# Designing a nanobody against a Ciona death domain-containing protein

Target, a death domain-containing protein from Ciona (possibly one domain of it): MQEYVLIKMLRYAATKCPEDDFERICQKFKINGDDVTTIMSQEGKSFRDRLFKLFTIWRERQPVAPDVVQQKFIHAIDLVDLPRLVSQLRAITTYTKATRL

Starting nanobody, numbered sequentially along the chain: QVQLVESGGGSVQAGGSLRLSCAASGRTSSNFDMAWFRQAPGKERENVAVIRWISKKTYYAESVKGRFTISRDNAKNTVYLQMNSLKPEDTAVYYCAAAPKWTFGFTEPENYDYWGQGTQVTVSS

Computed backbone of the complex, before any changes:
Amino acid sequence: MQEYVLIKMLRYAATKCPEDDFERICQKFKINGDDVTTIMSQEGKSFRDRLFKLFTIWRERQPVAPDVVQQKFIHAIDLVDLPRLVSQLRAITTYTKATRL
Amino acid sequence: QVQLVESGGGSVQAGGSLRLSCAASGRTSSNFDMAWFRQAPGKERENVAVIRWISKKTYYAESVKGRFTISRDNAKNTVYLQMNSLKPEDTAVYYCAAAPKWTFGFTEPENYDYWGQGTQVTVSS
Repeated sequence: MQEYVLIKMLRYAATKCPEDDFERICQKFKINGDDVTTIMSQEGKSFRDRLFKLFTIWRERQPVAPDVVQQKFIHAIDLVDLPRLVSQLRAITTYTKATRL
Repeated sequence: QVQLVESGGGSVQAGGSLRLSCAASGRTSSNFDMAWFRQAPGKERENVAVIRWISKKTYYAESVKGRFTISRDNAKNTVYLQMNSLKPEDTAVYYCAAAPKWTFGFTEPENYDYWGQGTQVTVSS
């Protein structure tokens, strides 16, 4: 339920993050250089699909509840300095919370 | 394995321009960070420019910013260094380097696995 929303946020962000910001993304998410080498070298995958995989690896390393991970993800995107994306991610969490009980 | 061969070096007067080329052969890939380093006599090898393979961003040493441009032609497996407004201080052997592993330390020579033989650039006053 909340995990579904989180995966949706990761996918959306992977679609919207510019390639130009890739180094800053890896820095602020503290993504391991070996994971970058392995995932980003995959042939036949788009940049967006590969970035989504990196975000899922980051997600798997967060030992907290999905709603806490949602806020950690938004915070990391904010540190990358993508304010429009931050607003869009917050809207996903707010809208989904308002329509589910 | 990857082999890198530099060309385009030579002697020019201060204020002149040169274009260096680095042709890659063997198991070539667009998935390498590519860099130019230089070494003047009696000095440590230093990074001059980098082009990153994922972001495609370019980075330059402060001493060459605005004068040098790194670029890459993946169809030709070739990396270029356009050097404008050359100064005597730019005199060095220039090396092309390639890193198959992604790292934040992309200006450190230790992180580059493949190196060319070097090409001499001499700038006279």

All structures and outcomes here are computed predictions rather than experimental measurements.

## Variant 1

Problem: How does Ser55Arg + Phe104Tyr affect the starting nanobody?

Solution: Predicted affinity increases, making this variant the baseline. In CDR2, Arg55 trades serine's hydrogen bond to target Glu23 for salt bridges with Glu19 and Asp20, while binder Lys57 loses its hold on Asp20. In CDR3, Tyr104 still packs against target Cys26 and Gln27, and its hydroxyl adds hydrogen bonds to the backbone of Cys26 and Ile31. Either edit could be responsible.

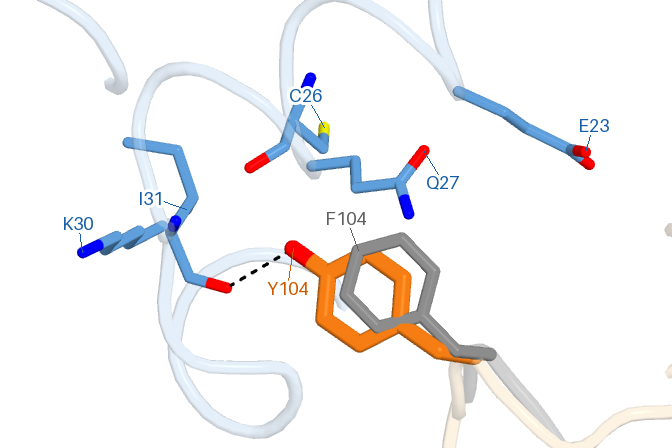
Phe104Tyr near Cys26, Gln27 and Ile31, with the old side chain gray, the new one orange and target residues blue. Dashes in these pictures mark polar contacts in a single prediction; the description keeps to bonds found in a majority of the models.

## Variant 2

Problem: What happens with Arg52Tyr + Arg55Phe, both in CDR2?

Solution: Predicted affinity is far lower, and no reliable binding pose emerges. Neutral rings cannot reproduce the salt bridges from Arg52 to target Glu23 and from Arg55 to Glu19 and Asp20, probably leaving this acidic patch poorly matched.

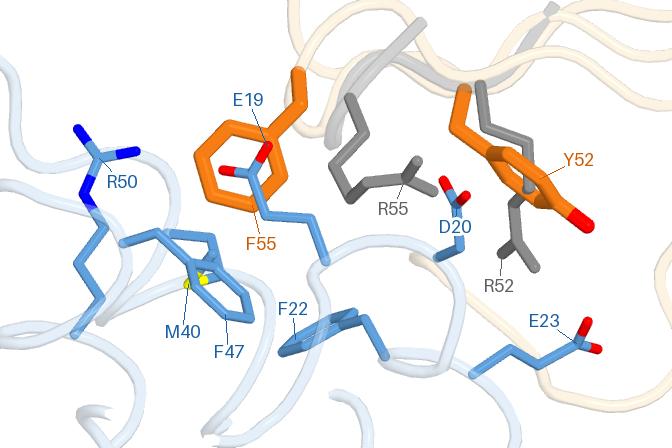
Arg52Tyr + Arg55Phe near target Glu19, Asp20 and Glu23.

## Variant 3

Problem: How does Arg52Tyr + Lys57His compare with the baseline?

Solution: It is predicted to bind far more weakly, with no dependable pose. Lys57 only grazes target Asp20 and Glu23, so removing Arg52's salt bridge is the likelier cause.

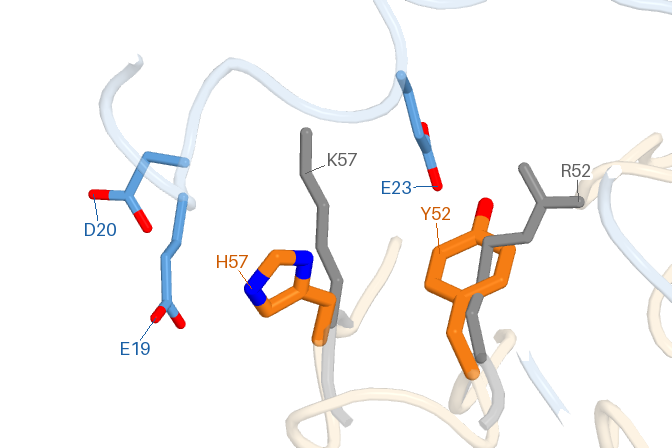
Arg52Tyr + Lys57His laid onto the baseline's pose near target Asp20 and Glu23.

## Variant 4

Problem: What does Trp53Phe + Tyr104Phe do?

Solution: The pair is predicted to diminish binding sharply. The smaller CDR2 ring at 53 keeps target Met40 but loses Ser41. Phe104 retains its packing but, lacking a hydroxyl, forfeits both backbone hydrogen bonds. Binder Arg52 also stops packing against Glu23.

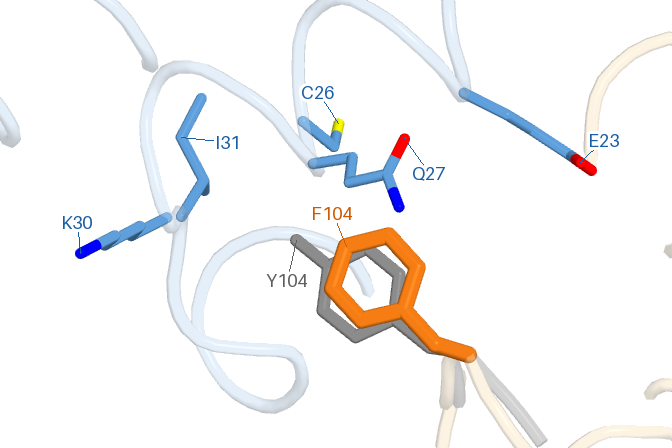
Tyr104Phe near target Cys26, Gln27 and Ile31.

## Variant 5

Problem: How does the nanobody respond to Lys101His + Trp102Ile in CDR3?

Solution: Predicted affinity decreases steeply, and the pose is uncertain. Lys101 only brushes the target, whereas Trp102 packs against Glu23 and Val36 and hydrogen-bonds to Thr37 through its own backbone. Isoleucine plausibly cannot fill the space of that broad ring.

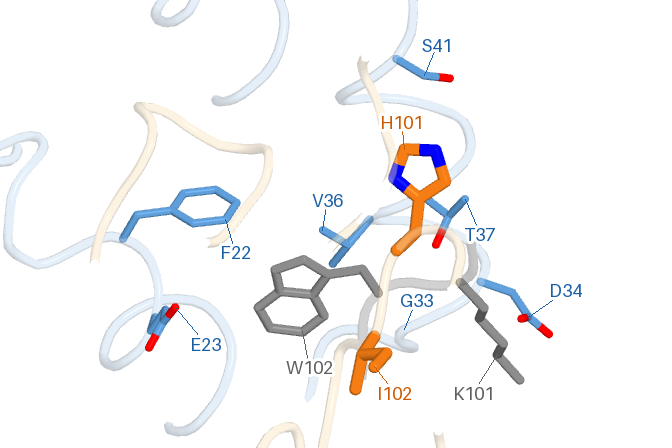
Lys101His + Trp102Ile laid onto the baseline's pose near target Glu23, Val36 and Thr37.

## Variant 6

Problem: Where does Asn31Thr + Phe106Trp leave the design?

Solution: It comes out behind in the prediction. Two marginal contacts become closer: Thr31 in CDR1 packs against target Ser41, and Trp106 in CDR3 against Glu23. However, binder Arg52 loses its packing on Glu23, perhaps crowded by the larger ring.

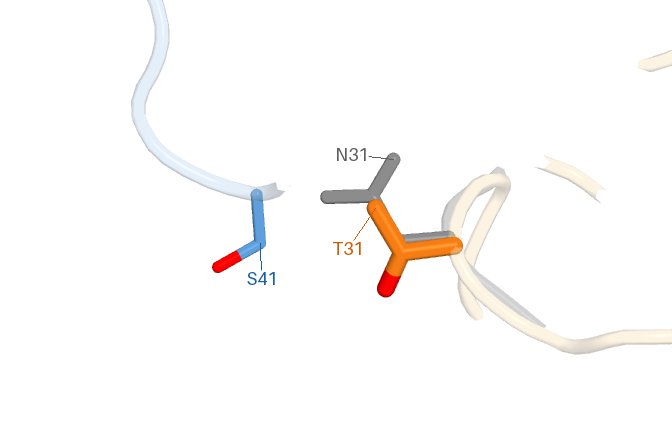
Asn31Thr near target Ser41.

## Variant 7

Problem: What follows from Pro100Ile + Tyr104Arg in CDR3?

Solution: Predicted affinity is much lower, with no trustworthy pose. Arginine may be too flexible to replace tyrosine against target Cys26, Gln27 and Ile31. Pro100 hardly reaches Thr37, but its rigidity could help shape the loop.

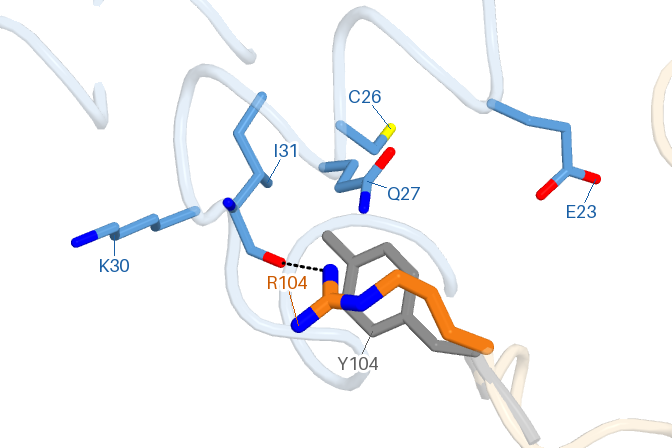
Tyr104Arg near target Cys26, Gln27 and Ile31.

## Variant 8

Problem: How does Arg52Tyr + Tyr104Lys fare?

Solution: This variant is predicted to bind much more weakly and cannot be placed with confidence. It removes both the salt bridge to target Glu23 and the ring against Cys26 and Gln27, so either loss could matter.

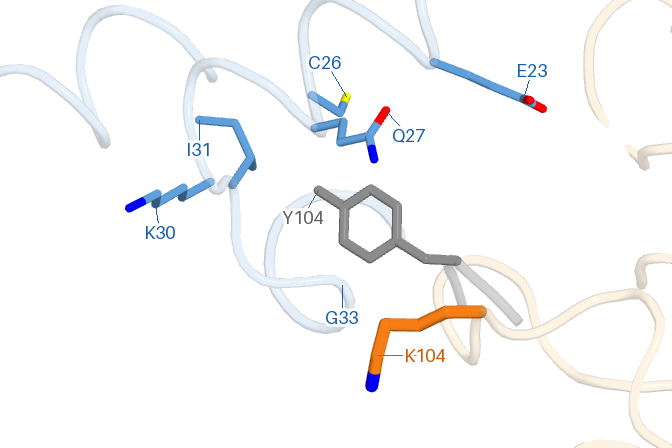
Tyr104Lys laid onto the baseline's pose near target Cys26, Gln27 and Ile31.

## Variant 9

Problem: What is the effect of Arg55Ile + Tyr104Phe?

Solution: Predicted affinity decreases. Ile55 packs against target Glu19 and Phe22 but forms no salt bridges, and Phe104 again lacks the backbone hydrogen bonds. Both variants that remove just this hydroxyl at 104 fall behind, suggesting that it helps.

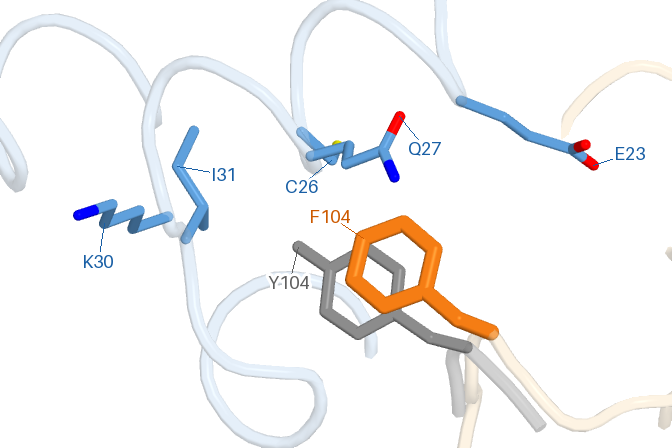
Tyr104Phe near target Cys26, Gln27 and Ile31.

## Variant 10

Problem: What happens with Arg55Ser + Thr107Arg?

Solution: The pair is predicted to boost binding and becomes the baseline, keeping Tyr104. Ser55 gives up the salt bridges but regains its hydrogen bond to target Glu23, so arginine appears dispensable here. Position 107 in CDR3 makes no lasting contact before or after, though its new charge might complement the acidic patch from a distance.

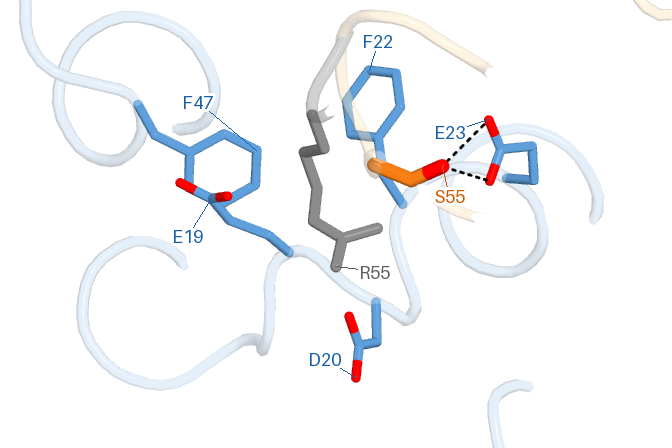
Arg55Ser near target Glu19, Asp20 and Glu23.

## Variant 11

Problem: How does Asn31Leu + Lys56Arg change the picture?

Solution: Predicted affinity is higher, and both edits join the baseline. Their own contacts do not explain this: Leu31 has no steady partner, and Arg56 in CDR2 loses lysine's salt bridge to target Glu19.

The binder may instead sit differently. Its Phe32 now packs against target Thr37 and Met40, while its Trp53 leaves Met40. Ser55 gains packing on Asp20 but loses its hydrogen bond to Glu23.

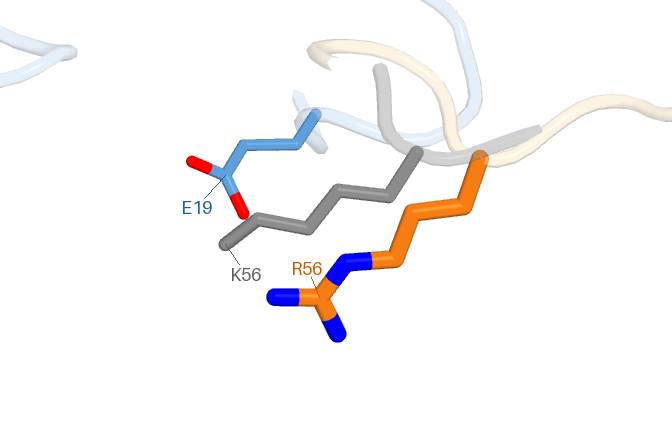
Lys56Arg near target Glu19.

## Variant 12

Problem: What does Pro100Lys + Trp102Tyr do to the baseline?

Solution: Predicted affinity decreases greatly, leaving no reliable pose. In the baseline, Trp102 lies against target Phe22, Cys26, Gly33 and Val36. A smaller ring may cover this largely nonpolar surface less well, and losing proline may loosen the loop.

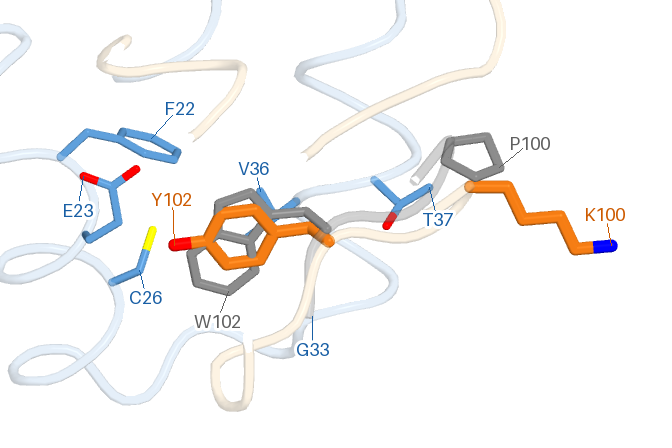
Pro100Lys + Trp102Tyr near target Phe22, Cys26, Val36 and Thr37.

## Variant 13

Problem: How does Arg52Thr + Pro100Met compare?

Solution: It comes out far behind in the prediction, its pose unresolved. Short, neutral threonine cannot form a salt bridge with target Glu23, although the proline's removal may also contribute.

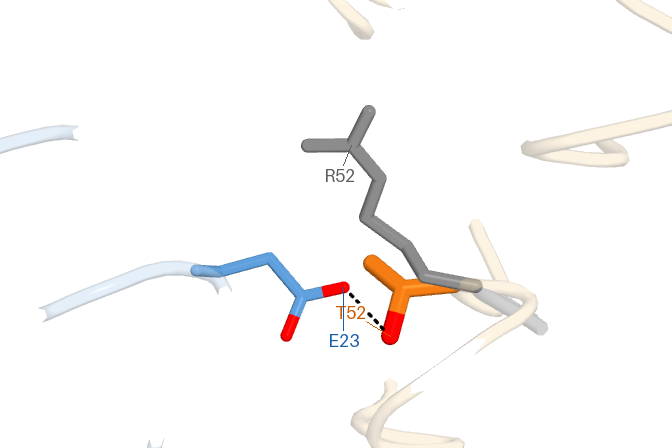
Arg52Thr near target Glu23.

## Variant 14

Problem: What results from Trp102Tyr + Tyr104Asn?

Solution: Predicted affinity is far lower. Tyr102 keeps target Phe22, Val36 and the hydrogen bond to Thr37 but loses Cys26 and Gly33. Asn104, probably too short, makes no steady contact. Binder Phe32 gains packing on Val36, apparently too little to compensate.

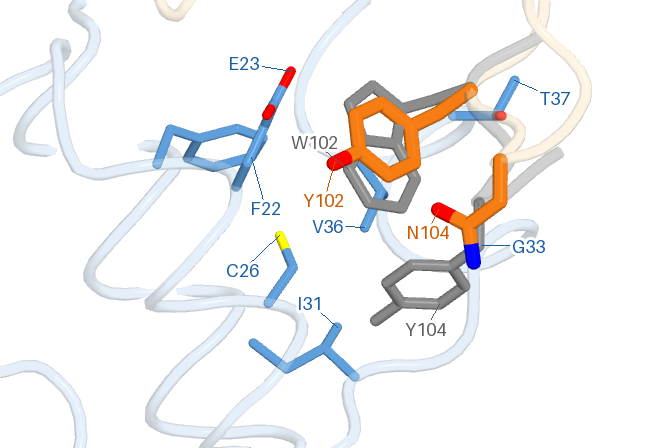
Trp102Tyr + Tyr104Asn near target Phe22, Cys26, Ile31 and Val36.

## Variant 15

Problem: How does the design respond to Trp102Tyr + Gly105Glu?

Solution: It is predicted to bind more weakly. Tyr102 holds target Cys26, Val36 and Thr37 but loses Phe22 and Gly33. Position 105 in CDR3 has no steady contact either way, so reduced coverage at 102 is the more visible explanation.

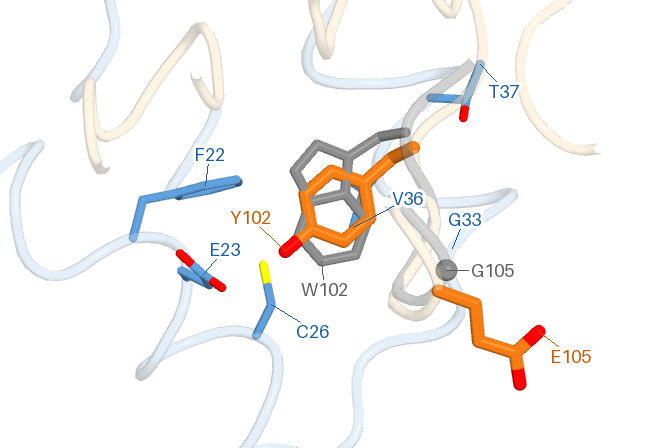
Trp102Tyr + Gly105Glu near target Phe22, Cys26, Gly33 and Val36.

## Variant 16

Problem: What happens with Asp33Asn + Trp102Tyr?

Solution: These edits are predicted to diminish binding greatly. Tyr102 loses target Gly33 but gains packing and a hydrogen bond with Glu23. Binder Ser55 also bonds to Glu23, while binder Tyr59 stops doing so. The contacts hardly explain so large a drop. Binder Asp33 in CDR1 has no steady target contact but might support the loops.

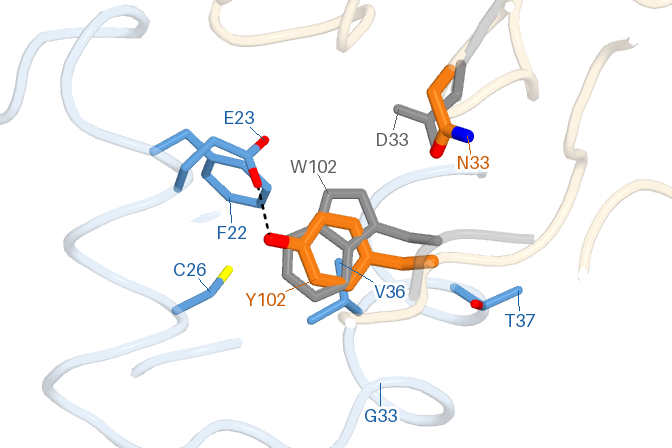
Asp33Asn + Trp102Tyr near target Phe22, Glu23, Gly33 and Val36.

## Variant 17

Problem: What is the effect of Ile54Val + Phe106Ala?

Solution: Predicted affinity decreases sharply. In CDR2, the shorter Val54 keeps target Phe22 and Met40 but no longer reaches Phe47. Ala106 loses a faint contact with Glu23. Binder Phe32 leaves Thr37 and Met40 as Trp53 returns to Met40, suggesting that the smaller side chains alter the fit.

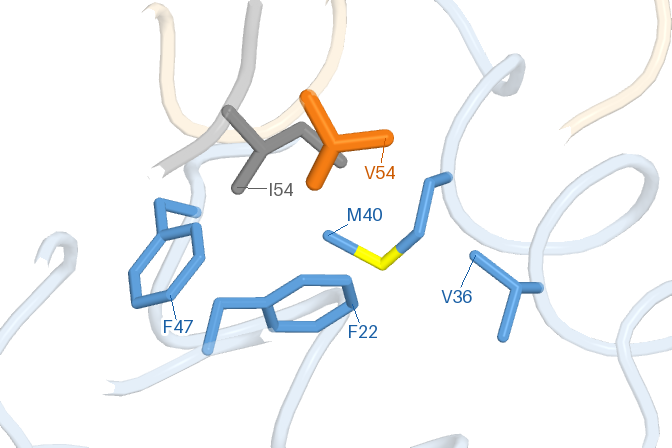
Ile54Val near target Phe22, Met40 and Phe47.

## The resulting design

Variant 11 is the best overall. It carries Asn31Leu + Lys56Arg + Phe104Tyr + Thr107Arg, has a confidently modelled interface, and is predicted to bind far more tightly than the starting nanobody.

Final sequence: QVQLVESGGGSVQAGGSLRLSCAASGRTSSLFDMAWFRQAPGKERENVAVIRWISRKTYYAESVKGRFTISRDNAKNTVYLQMNSLKPEDTAVYYCAAAPKWTYGFREPENYDYWGQGTQVTVSS

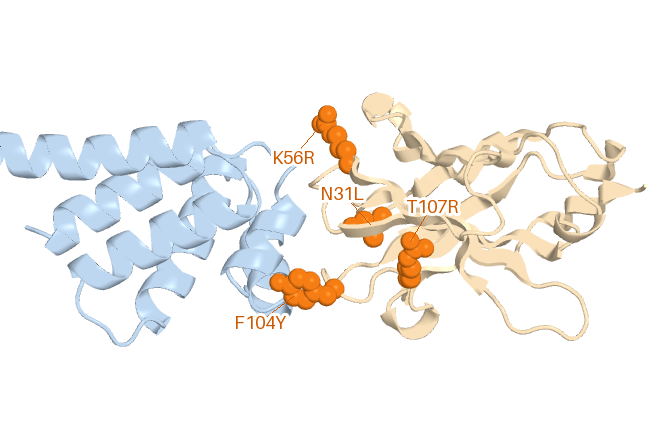
The final complex, with the target pale blue, the binder pale orange and side chains that differ from the start as orange spheres.

## What this target wants

Because the edits come in pairs, preferences at single positions are inferences. The predictions favor large hydrophobic side chains against the target's helices: binder Trp102 over Phe22, Cys26, Gly33 and Val36, Ile54 against Phe22, Met40 and Phe47, and Phe32 against Thr37 and Met40.

They also favor well-placed polar groups. Binder Arg52 forms a salt bridge with target Glu23, accompanied by a hydrogen bond from Tyr59 and packing from Ser55. Tyr104 supplies both a ring for Cys26 and Gln27 and a hydroxyl for the backbone of Cys26 and Ile31.

The predictions argue against removing the charge at binder position 52, shrinking 54 or 102, or replacing Tyr104 or Pro100. Salt bridges to target Glu19 and Asp20 appear optional, and added contacts alone do not ensure higher predicted affinity.